# Antibody Fv substitutions against a thioredoxin-like protein

The target was a thioredoxin-like fold domain-containing protein from Planctomycetota.

Target sequence: MIIEIFGKQDCKLCESAKKKITHFLQKWDVKGNVQVVFRDMETEEGAAEGDFFDVFEIPSVLLKEDRDSVVARWDGQAPPSDELQRRLCA

Starting Fv, numbered sequentially along each chain: VH: DVQLQESGPGLVKPSQSLSLTCTVTGYSLTRNAYANWIRQFPGNKLEWMGYITSKGTTEYNPSLKSRISITRDTSKNQFFLQLNSVTTEDTATYYCAIMSVLGNYWGQGTLVTVSA VL: DIVLTQSPTIMSVSPGEKVTLTCSASSSVLPAYMYWYQQKPGSSPKVWIYSAFNLASGVPARFSGSGSGTSYSLTISSMEAEDAASYFCLQSQEVPWTFGGGTKLELK

All structures and binding outcomes here were estimated by computation, and none was measured.

Mutant 1. VL N54D changed a CDR-L2 asparagine that lay against target C11 and hydrogen-bonded to the backbone of target K12. Per the model, binding moved upward from the starting design, and this mutant became the reference, the best design so far. The aspartate kept both contacts and added a salt bridge to K12, which probably outweighed the loss of VH V101 and VL Y50 contacts with target K8.

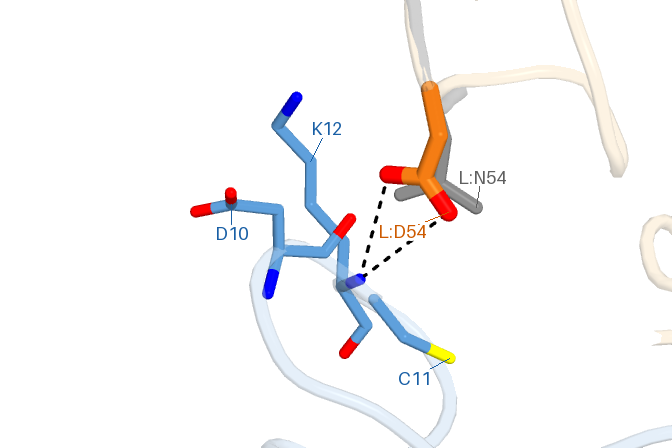
VL N54D beside target D10, C11 and K12, with the old side chain gray, the new one orange and target residues blue. These views use one predicted model apiece and draw its polar contacts as dashes; only those that persist from model to model count as bonds in the text.

Mutant 2. VH Y34R replaced a CDR-H1 tyrosine resting against target F56. Predicted binding dropped sharply, and the reference was kept. The model could not place the mutant reliably. A flexible, charged arginine may be a poor replacement for a ring beside phenylalanine.

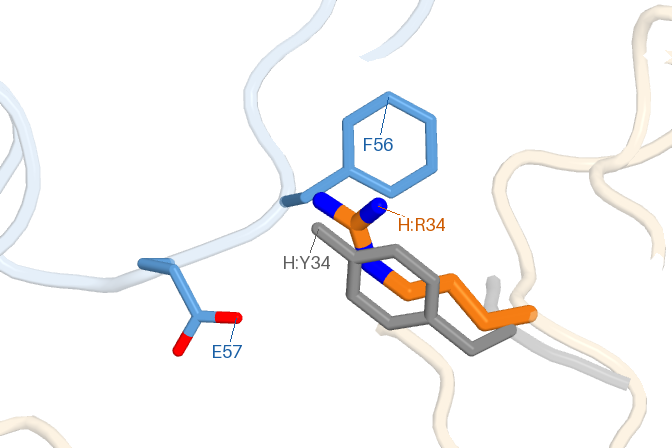
VH Y34R laid onto the reference pose, near target F56 and E57.

Mutant 3. VH R31P removed a CDR-H1 arginine that formed a salt bridge with target D51, a helix residue. The mutant was expected to bind much less tightly and was dropped. No dependable binding geometry emerged. Proline cannot pair with aspartate and also restricts the backbone, so either effect could have been responsible.

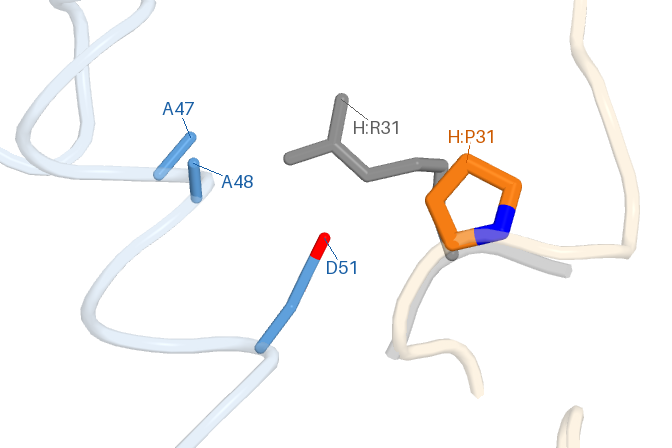
VH R31P laid onto the reference pose, near target A47, A48 and D51.

Mutant 4. VL D54G removed the side chain that met target C11 and K12. The prediction was a setback, so the aspartate stayed. Glycine made no consistent contact, and neighboring VL F53 lost its backbone hydrogen bond to K12. A polar side chain here seemed to help anchor CDR-L2.

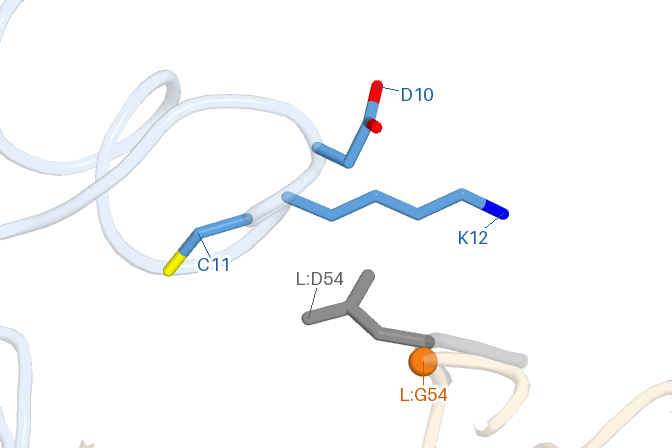
VL D54G beside target D10, C11 and K12.

Mutant 5. VH N32L replaced a CDR-H1 asparagine that hydrogen-bonded to the backbone of target G50 and V55, bonded to target D51 through its own backbone, and nestled against D51 and target F56. Computed binding was far lower, and the reference stood. The mutant's placement was uncertain. Leucine is close to asparagine in size, but its side chain cannot hydrogen-bond, which likely mattered.

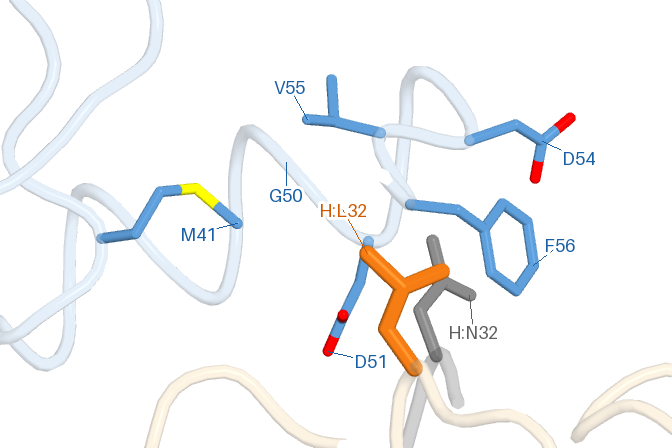
VH N32L laid onto the reference pose, near target G50, D51, V55 and F56.

Mutant 6. VL S51F enlarged a CDR-L2 serine that only grazed target L13 and I58. The model suggested that this greatly enhanced recognition, and the mutant became the reference. The phenylalanine settled against I58, probably covering hydrophobic surface that serine was too small and polar to use.

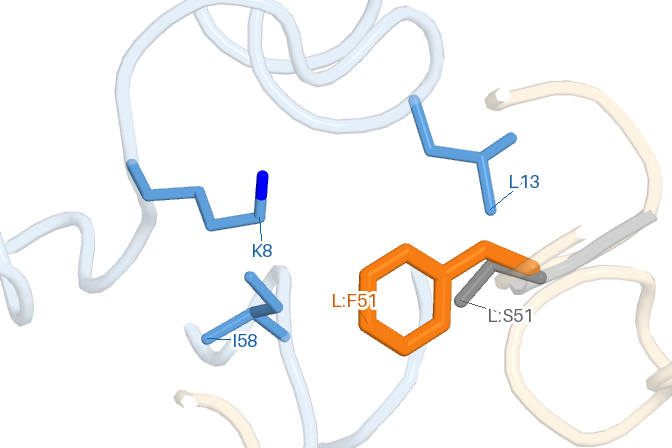
VL S51F beside target K8, L13 and I58.

Mutant 7. VL F53L changed a CDR-L2 phenylalanine that leaned on target K12 and L13, at the start of a helix, and made a backbone hydrogen bond to K12. Modelled binding moved neither up nor down appreciably, and the reference was retained. Leucine lost the hydrogen bond but still touched both residues, suggesting that a moderate hydrophobic side chain sufficed.

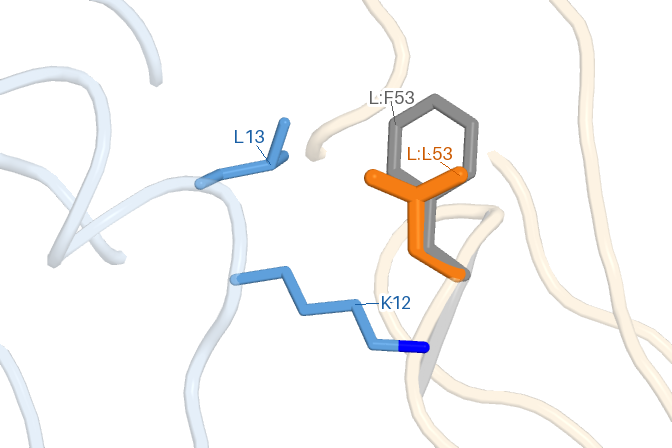
VL F53L beside target K12 and L13.

Mutant 8. VH N32F put a ring in place of the asparagine bonded to the target backbone at G50 and V55. Binding dropped, per the model, and the substitution was discarded. The phenylalanine lay against target M41, A47 and D51 without those bonds. VH K55 gained a salt bridge and a hydrogen bond to D51, while VH R31 lost its bridge. VH V101 also left target F56, and VL F53 no longer rested on target K12. The new contacts apparently could not replace the polar network.

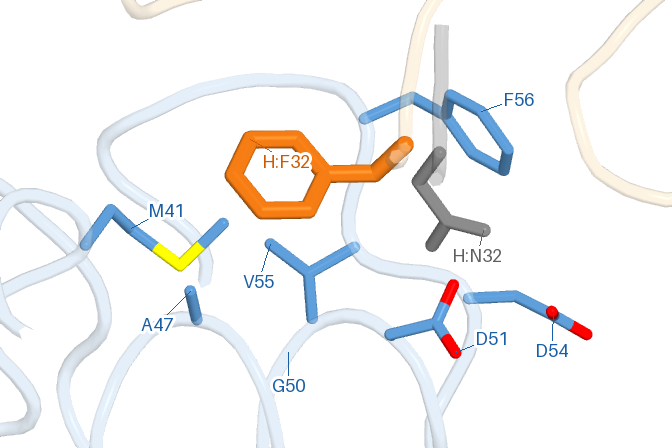
VH N32F beside target M41, A47, G50, D51 and V55.

Mutant 9. VL F53Y and VL D54R together changed the CDR-L2 pair that gripped target C11, K12 and L13. The mutant was predicted to bind far less tightly, leaving the reference unchanged. The model found no convincing arrangement for the complex. Arginine may have repelled K12, but neither substitution was tried alone, so the added hydroxyl could not be cleared.

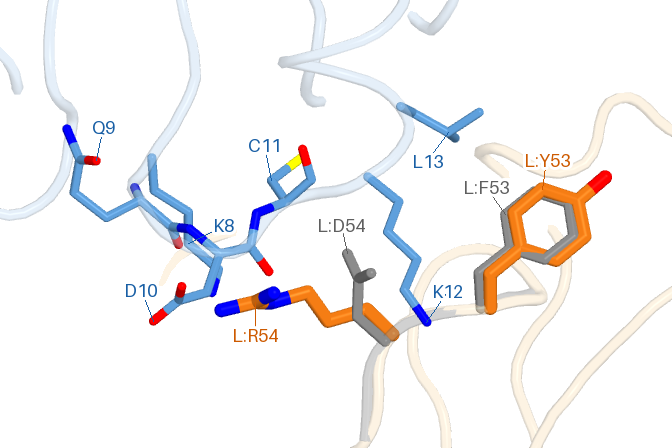
VL F53Y and D54R laid onto the reference pose, near target D10, C11, K12 and L13.

Mutant 10. VH N32D swapped the amide that bonded to target G50 and V55 for a carboxylate of similar shape. This was a large computed setback and was not kept. Aspartate retained the contacts with target D51 and F56 but lost the G50 and V55 bonds, and its negative charge sat close to target D51 and D54. VL F53 also stopped resting on target K12. Like leucine and phenylalanine, aspartate has no side-chain donor for backbone carbonyls, a plausible shared cause that repulsion probably compounded here.

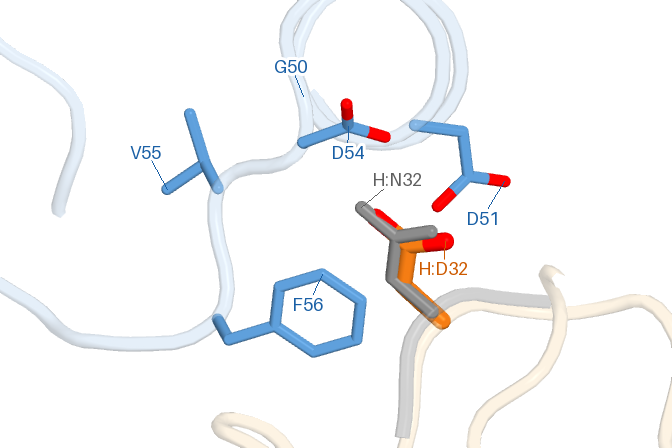
VH N32D beside target G50, D51, D54, V55 and F56.

Mutant 11. VL F51S and VL D54S replaced the ring against target I58 and the aspartate against target C11 and K12. Predicted binding was much lower, and the reference stayed. VL S51 hardly reached I58, and VL S54 kept only the hydrogen bond to the K12 backbone. VH V101 and VL Y50 regained target K8, but VH L102 lost target M41, VL L30 lost target Q77, and VL F53 lost its bond to K12. Given mutant 6, removing the ring likely explained much of the drop, though the two effects were not separated.

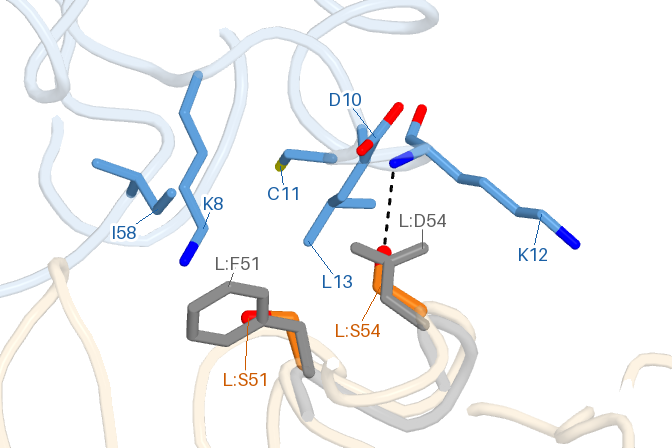
VL F51S and D54S beside target C11, K12, L13 and I58.

Mutant 12. VL F53W enlarged the ring lying on target K12 and L13. The model indicated that this hindered recognition, so phenylalanine was kept. Tryptophan made the same contacts, including the backbone hydrogen bond, so these did not explain the result. Since leucine was tolerated, extra bulk was a possible cause.

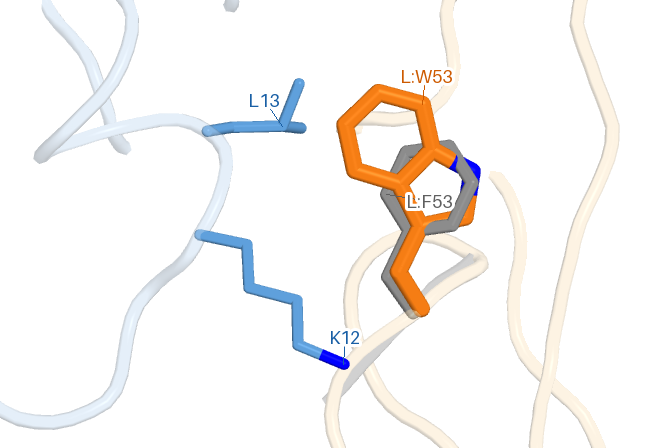
VL F53W beside target K12 and L13.

Mutant 13. VH K55R and VL Y33N changed a CDR-H2 lysine salt-bridged to target D54 and a CDR-L1 tyrosine that touched target E57 and G76 and hydrogen-bonded to the backbone of target D75. Per the model, binding stayed about level, and neither was adopted. The arginine kept the bridge and added hydrogen bonds to the backbone of target D51 and F52. The asparagine only brushed E57, and VH Y34 lost a hydrogen bond to that residue. A gain and a loss may have cancelled.

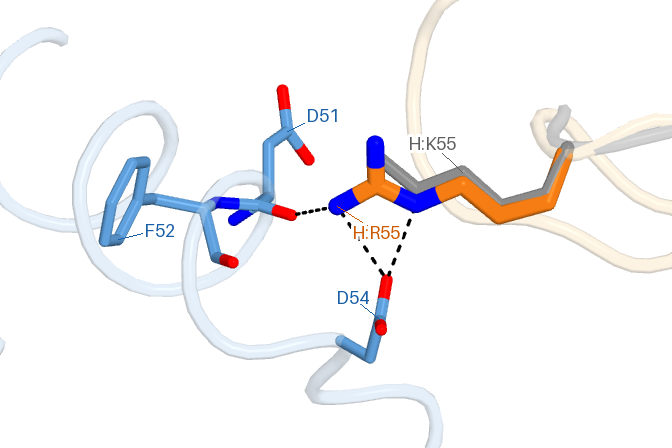
VH K55R beside target D51, F52 and D54.

Mutant 14. VL A32K lengthened a CDR-L1 alanine that sat against target G76. Computed binding fell steeply, and the alanine stayed. The model gave no trustworthy placement. Close approach to a glycine probably left little room for a long, charged side chain.

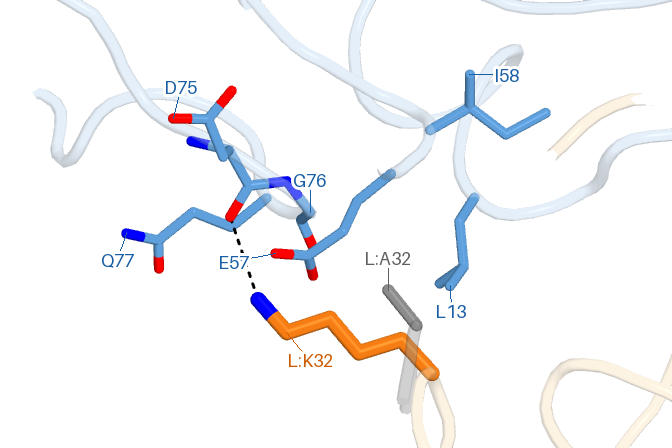
VL A32K laid onto the reference pose, near target E57, D75, G76 and Q77.

Mutant 15. VL L30F changed a CDR-L1 leucine touching target Q77. The mutant was expected to bind about as tightly, and the reference was retained. Phenylalanine reached the same loop residue and nothing more, so the extra size apparently added little.

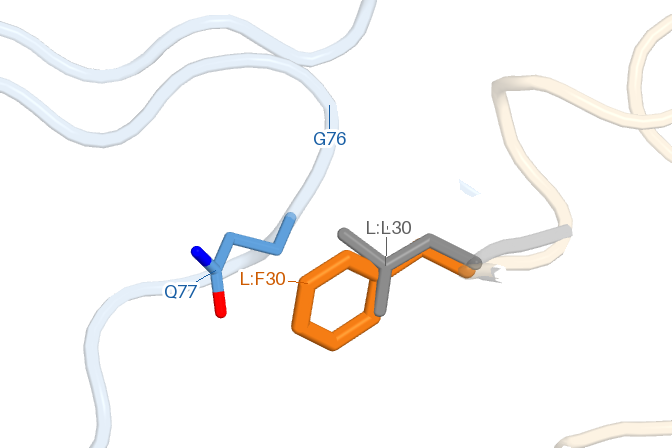
VL L30F beside target G76 and Q77.

Mutant 16. VL Y33R and VL Y50S replaced the tyrosine contacting target E57, D75 and G76 and a framework tyrosine that by then had no consistent target contact. The prediction was an improvement, and both entered the reference. The arginine formed a salt bridge with E57 and kept the bond to the D75 backbone, while the serine stayed out of contact. VH N32 gained a hydrogen bond to the backbone of target D51, and VH Y34 lost its bond to E57. The new charge pair was a plausible contributor, but neither substitution was tested alone.

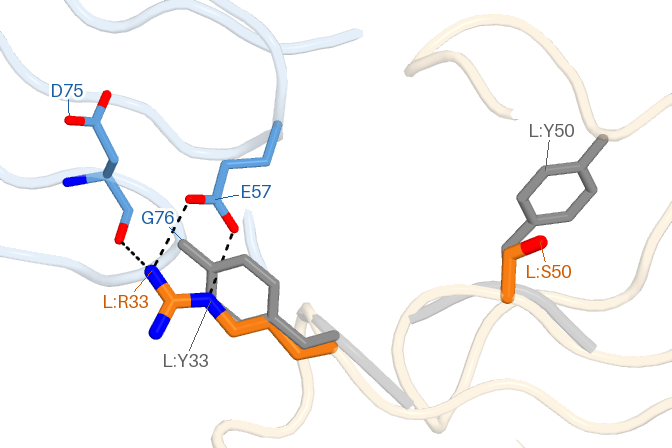
VL Y33R and Y50S beside target E57, D75 and G76.

The best design was mutant 16, which carried VL Y33R, Y50S, S51F and N54D with an unchanged VH. It was predicted to bind far better than the starting Fv, with a confidently modelled interface.

Final sequence: VH: DVQLQESGPGLVKPSQSLSLTCTVTGYSLTRNAYANWIRQFPGNKLEWMGYITSKGTTEYNPSLKSRISITRDTSKNQFFLQLNSVTTEDTATYYCAIMSVLGNYWGQGTLVTVSA VL: DIVLTQSPTIMSVSPGEKVTLTCSASSSVLPARMYWYQQKPGSSPKVWISFAFDLASGVPARFSGSGSGTSYSLTISSMEAEDAASYFCLQSQEVPWTFGGGTKLELK

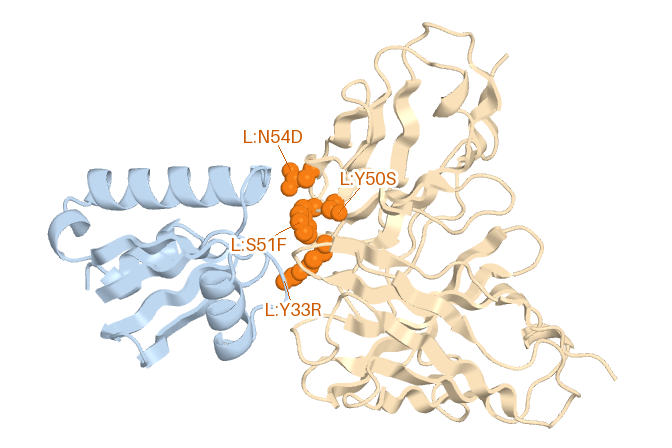
The final complex, with the target pale blue, the binder pale orange and side chains that differ from the start as orange spheres.

Along the acidic target stretch from G50 to E57, the predictions favored hydrogen-bond donors and positive charges. These were asparagine at VH 32 for the target backbone, arginine at VH 31 for D51, a basic residue at VH 55 for D54 and, less certainly, arginine at VL 33 for E57. On the target's nonpolar surface they favored tyrosine at VH 34 against F56, phenylalanine at VL 51 against I58, and phenylalanine or leucine at VL 53 against K12 and L13. VH V101 and L102 covered target M41 and its surroundings but were never varied. Aspartate was preferred at VL 54 beside target C11 and K12, although its salt bridge did not persist in the final model. Alanine suited VL 32 against target G76, and VL 30 accepted leucine or phenylalanine.

The predictions argued against acidic or hydrophobic residues at VH 32, proline at VH 31, long basic side chains at VH 34 or VL 32, tryptophan at VL 53, and giving up side-chain contact at VL 51 or VL 54.